The site on this target, a DUF1697 domain-containing protein from Roseivirga, mixes glycine-rich loops, greasy side chains and charges of both signs. A binder must cover the nonpolar patches while replacing the water it strips from polar groups. Our candidate is a helical minibinder of 74 residues.

Target: MKIWIVLLRGINVGGYHIVPMKELRQLLENNGFEKVATYIQSGNIVCSYPTNPSHKISTLIEQKFGFKPSIFALTVENLMSVIENNPYPGDGGKMVHFFFFHSSPSSVDYNTLDDVKAKNEHYQLIDNVLYLHAPDGIGRSKMVDKIPKAFAKAEMTARNLNTINKLAEMVEE

Starting binder: MSEKERELERLGRRIEERLDEGGRERFRELTEQALEADPEEREDIIENMYEQMFEVLDEEGLEIVNRYLEVLRR

The two are predicted to dock like this:
């Protein structure tokens, strides 16, 4: 058994299917997952499972809820490395965001971002995570709007620093 | 109907066209919560709305969302 952090993409909001967190916890617990905890409706899961749970969770959600979500699975070591690599303020809260990719992006149109980036905004790609600091909030950021285009619409999911810190807490129970 | 309300309705329809029924229901719910909230709480709801839309909309849709959220802030 190994501890996993699992991020679901695009559930419960924005045109994709409703997955109640209580039902999700029960589904996983009934299918070999232990110590299942969830955090907020965006689908953040901490659980124990012997192997990478991505395919199993995707299949279970498809069987129960009728759609196959994109899933980003991290080991505890991966999560701690992501936190340690964060170049932006550790108390930045909702102003610091982590964009997770399945693999390190190979071709990025940085000009698309830099053309509209505000002077107080910063980003850095390290491995498969884009770190972004938007001190005025991502809802006001023209740069954040361009991220899908700049990364050639590569599949990604975003979490803010408060969520990442909460997941680190949940791993330790 | 106020100019703010007319603009929210116009931009909201454009956003809703890009969502499925579940997404439209949630979008309307969050909009109503934002309209009833005080300014500090409204800003939190707005940031949450953008985060959720980022997961499902393309660049063009996100630009419409930004304009919508600007109107919500007024």

All structures and binding effects here are computed, and none has been measured. Each design changes the template, the best binder so far, and is compared with it.

The first design makes M53L in helix 3 and N66Q in helix 4. The starting binder has no reliable pose, so the contacts of Met53 and Asn66 are unknown. How does this pair change binding?

Prediction: It boosts binding greatly and becomes the template. Gln66 hydrogen-bonds to the target's Ile138 and Ser141 backbone and to Asp145, against which it also rests. Leu53 makes no steady contact. Glutamine's extra methylene plausibly brings its amide within reach, though Leu53 may help indirectly.

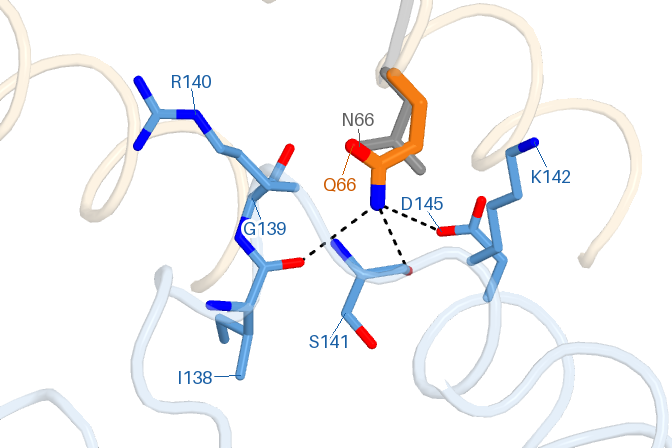
N66Q near target Ile138, Gly139, Ser141 and Asp145, with the old side chain gray, the new one orange and the target's residues blue. The close-ups each come from a single predicted structure, whose polar contacts are dashed; only those that persist from model to model count as bonds in the text.

Loop residue Asp20 lies against target Tyr16, while Ile46 in helix 3 has no lasting target contact. Would D20N with I46L hurt how the binder sticks?

Prediction: No, it should help, and both changes are kept. Asn20 still meets Tyr16, and Leu46 stays off the target. Gln66 gains a bond to the target's Gly139 backbone, though Glu63 loses its salt bridge to target Lys146. A neutral amide may suit the aromatic ring better than a carboxylate, but neither change is tested alone.

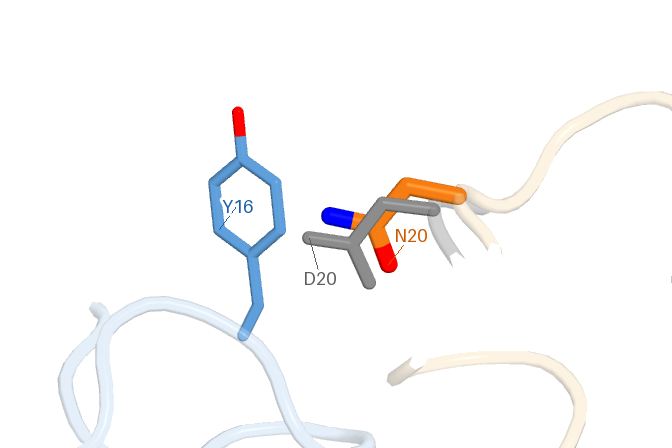
D20N beside target Tyr16.

In helix 3, Asp44 forms a salt bridge with target Lys94, and Leu53 holds no target contact. Would D44F and L53V strengthen the grip?

Prediction: No, they weaken it severely, leaving no reliable pose. Phenylalanine cannot supply the salt bridge, and β-branched valine may destabilize the helix.

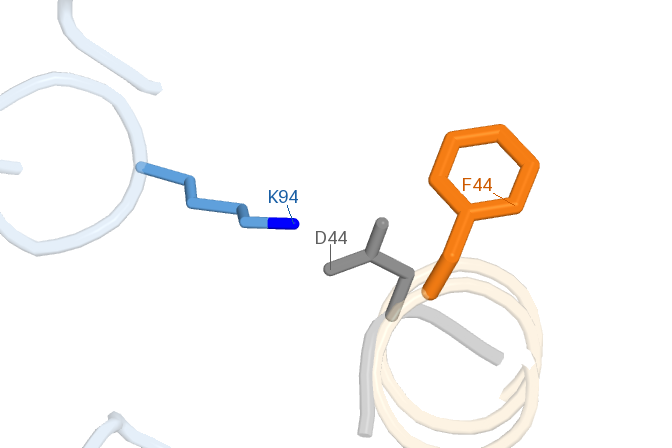
D44F near target Lys94, with the variant laid onto the earlier pose.

Glu32 in helix 2, loop residue Asp58 and Arg67 in helix 4 all lack steady target contacts. Do E32R, D58G and R67E reduce affinity?

Prediction: No, they leave it about as is, and the template stays. The replacements also miss the target, which probably explains the tolerance.

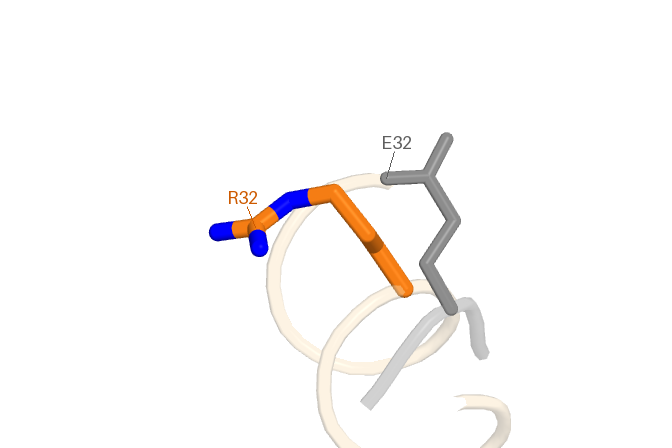
E32R, with no target residue close enough to draw.

In helix 4, Glu59 rests on target Asp145 and Lys146, pairing with the lysine's charge. Arg73 lies against target Arg140 despite their like charges. Do E59W and R73L strengthen binding?

Prediction: No, binding gets much weaker, with no dependable pose. Any relief from repulsion is perhaps outweighed by losing the salt bridge and placing greasy groups among charges.

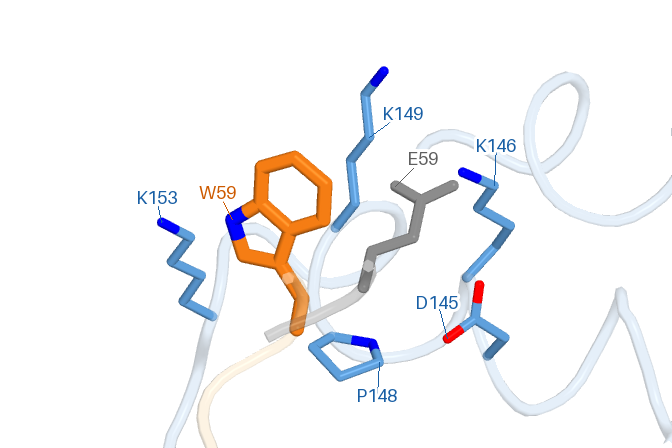
E59W near target Asp145, Lys146 and Lys149.

Leu62, also in helix 4, leans on target Asp145. Gln66 bonds to that aspartate and to the target backbone at Ile138, Gly139 and Ser141. Would the L62I, Q66N variant bind less well than the template?

Prediction: Yes, far less well, and its placement is uncertain. The starting binder also has Asn66 and no settled pose, suggesting that the shorter amide cannot reach, although Ile62 may share the blame.

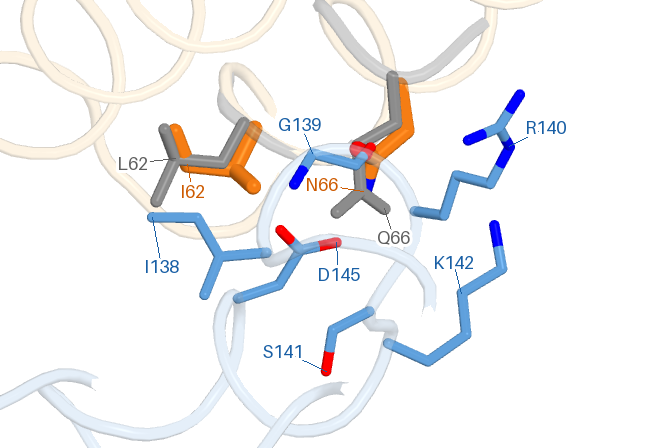
Q66N and L62I, laid onto the earlier pose, near target Ile138, Gly139, Ser141 and Asp145.

Arg26 in helix 2 has no steady target partner, whereas Glu70 in helix 4 forms a salt bridge with target Arg140. What do R26T and E70Q do to binding?

Prediction: They erode it, so the template stays. Neither new residue holds a target contact, and Gln66 loses its bond to target Gly139. Neutralizing Glu70 is the likelier cause, since it removes a charge pair.

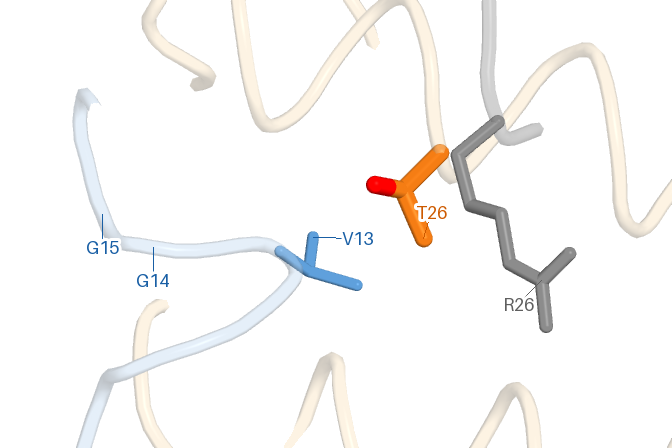
R26T near target Val13, Gly14 and Gly15.

Glu17 in helix 1, like Glu32 and Asp58, makes no lasting contact with the target. Would E17R, E32R and D58G hurt binding?

Prediction: No, there is likely no real effect, and they are not kept. The new residues stay off the target. Glu55 gains a backbone hydrogen bond with target Arg9 and a salt bridge with target Arg159, without evident benefit.

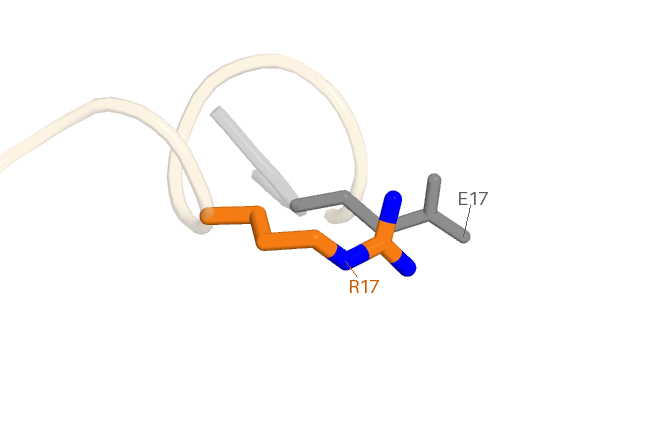
E17R, with no target residue near enough to show.

Leu69 in helix 4 only grazes target Gly139, and Glu32 and Arg67 have no steady target partners. Would E32R, R67E and L69H tighten the grip?

Prediction: Yes, they strengthen binding, giving a new template. None of them contacts the target steadily. Glu47 now packs against target Ile138, while Gln66 loses its bond to that residue's backbone. E32R and R67E were neutral alongside D58G, which hints at His69, but the contacts do not explain the gain.

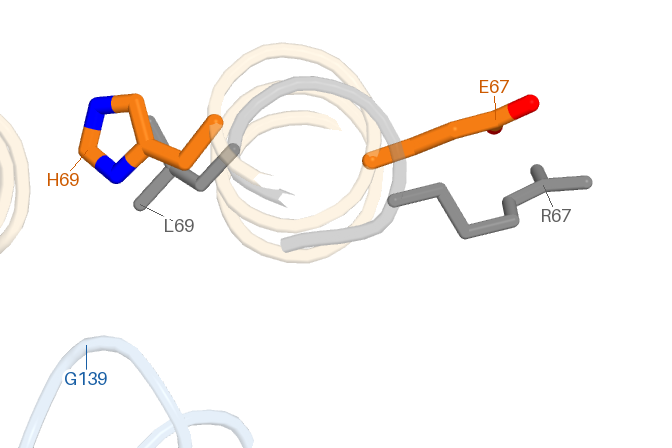
L69H and R67E, with target Gly139.

Glu51 in helix 3 hydrogen-bonds to target His97 and touches target Ile138, while Leu62 rests on target Asp145. Do E51H and L62Y reduce affinity?

Prediction: Yes, sharply, and no clear pose remains. Histidine may not reproduce the glutamate's bond, and tyrosine may be too bulky for the leucine's place.

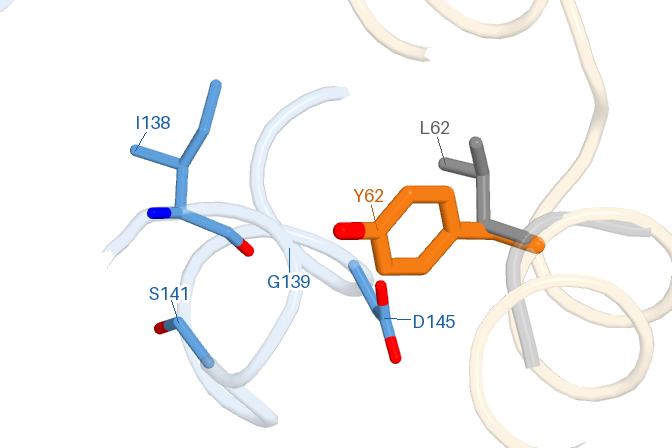
L62Y, laid onto the earlier pose, near target Ile138, Gly139, Ser141 and Asp145.

Phe54 in helix 3 nestles among target Phe99, Val144, Ile147, Pro148 and Met156. Val56 brushes target Gly14, and Glu63 sits near the like-charged target Asp145. Do F54L, V56P and E63F strengthen binding?

Prediction: No, it gets far weaker, with no trustworthy pose. Leucine probably underfills the hydrophobic pocket, and proline, lacking a backbone NH, may distort the helix. The effects cannot be separated.

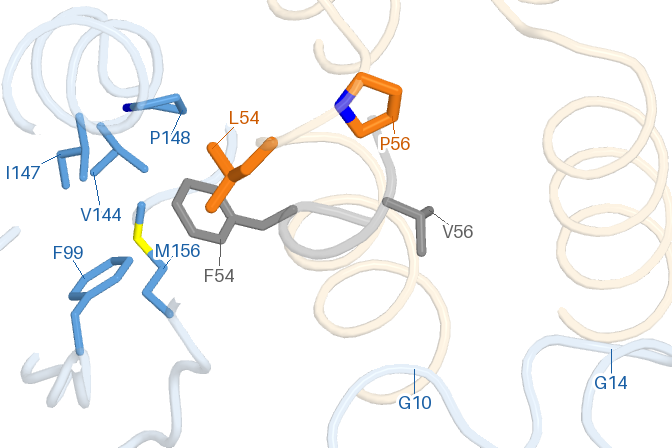
F54L and V56P near target Gly14, Phe99, Val144, Ile147, Pro148 and Met156.

Glu16 in helix 1 stays off the target, Asp44 pairs with target Lys94, and Gln66 bonds to target Gly139, Ser141 and Asp145. Would the E16A, D44E, Q66R variant bind less well?

Prediction: Yes, much less well. Ala16 makes no contact, and Glu44 hardly reaches Lys94. Arg66 forms a salt bridge with Asp145 and lies against target Arg140 and Lys142, but the backbone bonds vanish. Keeping or adding charge apparently cannot replace a precise fit.

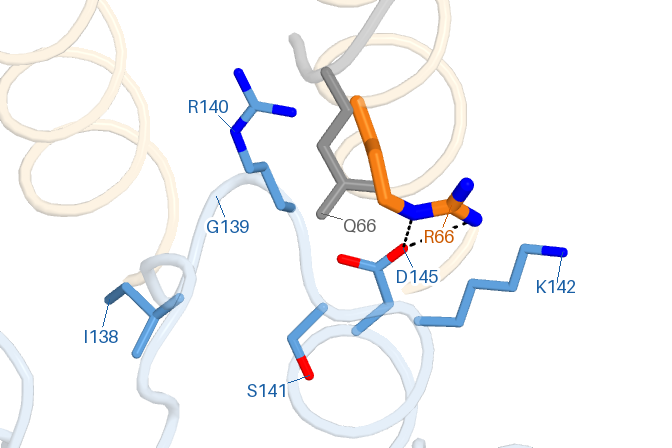
Q66R near target Gly139, Arg140, Ser141, Lys142 and Asp145.

Glu51 bonds to target His97, Leu62 touches target Asp145, and Arg73 lies on target Arg140. How do E51L, L62Y and R73E change binding?

Prediction: They erode it badly, and the pose becomes uncertain. Glu73 could in principle attract Arg140, but Leu51 cannot bond to His97, and Tyr62 may again crowd the interface.

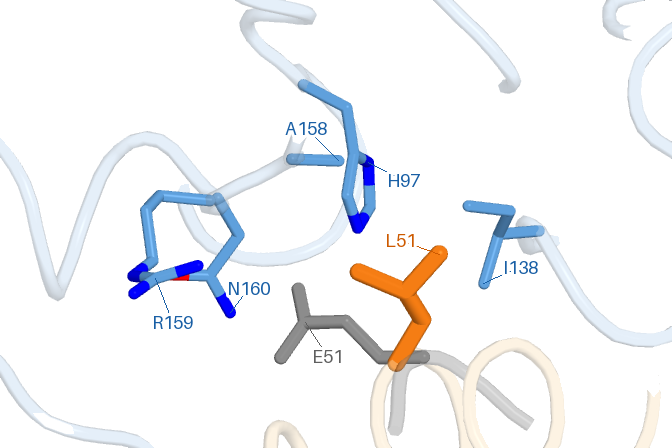
E51L near target His97, Ile138 and Arg159.

Gln52 in helix 3 packs against target Val13, and Asp44 has its salt bridge to target Lys94. Would D44L with Q52E hurt binding?

Prediction: Yes, considerably. The binder shifts, with Leu44 meeting target Ile18 and Glu52 only skimming target Asn12, Val13 and Gly14. Phe54 loses target Ile147, and Glu55 loses its target Gly10 bond and Thr157 packing. Every design replacing Asp44 fares poorly, suggesting that it helps position the binder, though it never changes alone.

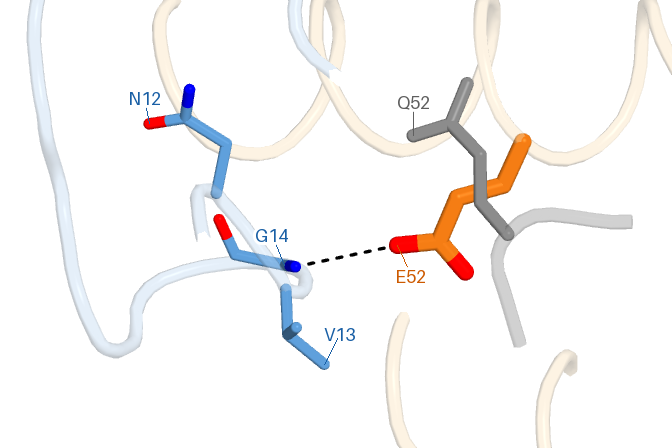
Q52E beside target Asn12, Val13 and Gly14.

In helix 3, Glu47 bonds to the target backbone at Ile138 and Gly139. Tyr50 packs on those residues and target Val144 while bonding to target Asp145, and Glu51 engages target His97. Would E47S, Y50F and E51K strengthen the grip?

Prediction: No, they weaken it greatly, leaving no credible pose. Serine is shorter, phenylalanine lacks the hydroxyl, and lysine reverses the charge, so each could break hydrogen bonds.

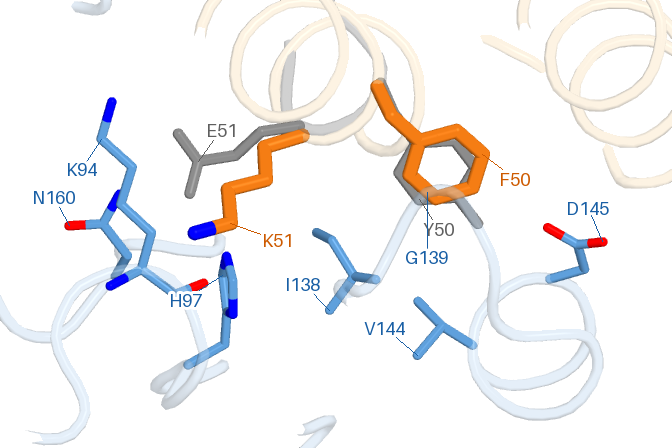
E51K and Y50F, laid onto the earlier pose, near target Lys94, His97, Ile138 and Asp145.

Phe54 fills the target's hydrophobic pocket, and Arg73 rests against target Arg140. Do F54I and R73A reduce affinity?

Prediction: Yes, steeply, and the binder has no settled position. Isoleucine, like leucine, probably cannot replace the ring's broad surface. However, every design replacing Arg73 also fares badly, so its packing may matter too.

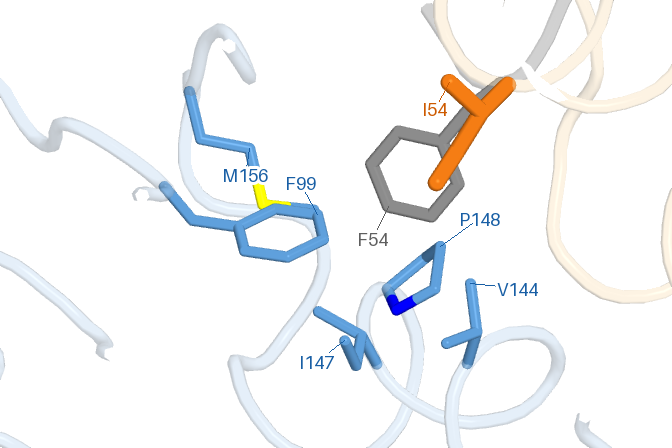
F54I among target Phe99, Val144, Ile147, Pro148 and Met156.

The best design carries D20N, E32R, I46L, M53L, N66Q, R67E and L69H. It has a confidently modelled interface and is predicted to bind far better than the start.

Final binder: MSEKERELERLGRRIEERLNEGGRERFRELTRQALEADPEEREDILENMYEQLFEVLDEEGLEIVQEYHEVLRR

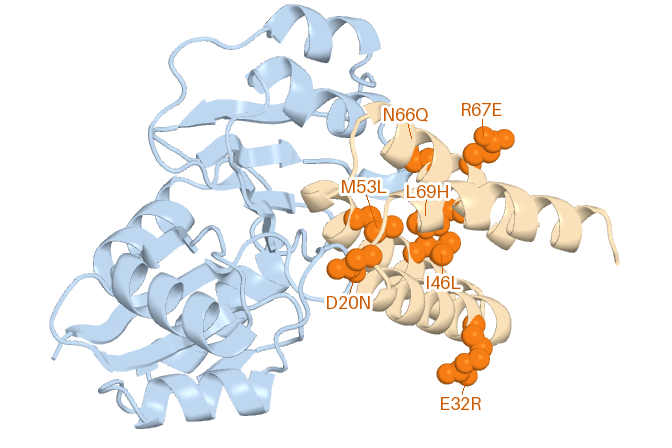
The final complex, with the target pale blue, the binder pale orange and side chains that differ from the start as orange spheres.

The predictions favor a binder whose helices 3 and 4 carry the interface, with an aromatic core ringed by polar groups of the right length. Phe54 fills the pocket around target Phe99 and Met156. Tyr50 and Gln66 hydrogen-bond to target Asp145, with a leucine at 62 packed alongside, while Glu47 and Gln66 satisfy the target backbone around Gly139. Acidic Glu43, Asp44, Glu51, Glu55 and Glu59 meet target Arg140, Lys94, His97, Arg159 and Lys146, respectively. Neutral amides at 20 and 52 lie against target Tyr16 and Val13.

Since the changes come in groups, the warnings are inferences. The predictions disfavor shrinking Phe54, enlarging Leu62, altering the reach of Asp44 or Gln66, neutralizing interface acids, and replacing Arg73 merely because it faces a like charge. Positions off the interface, such as 17, 32 and 58, appear much more forgiving.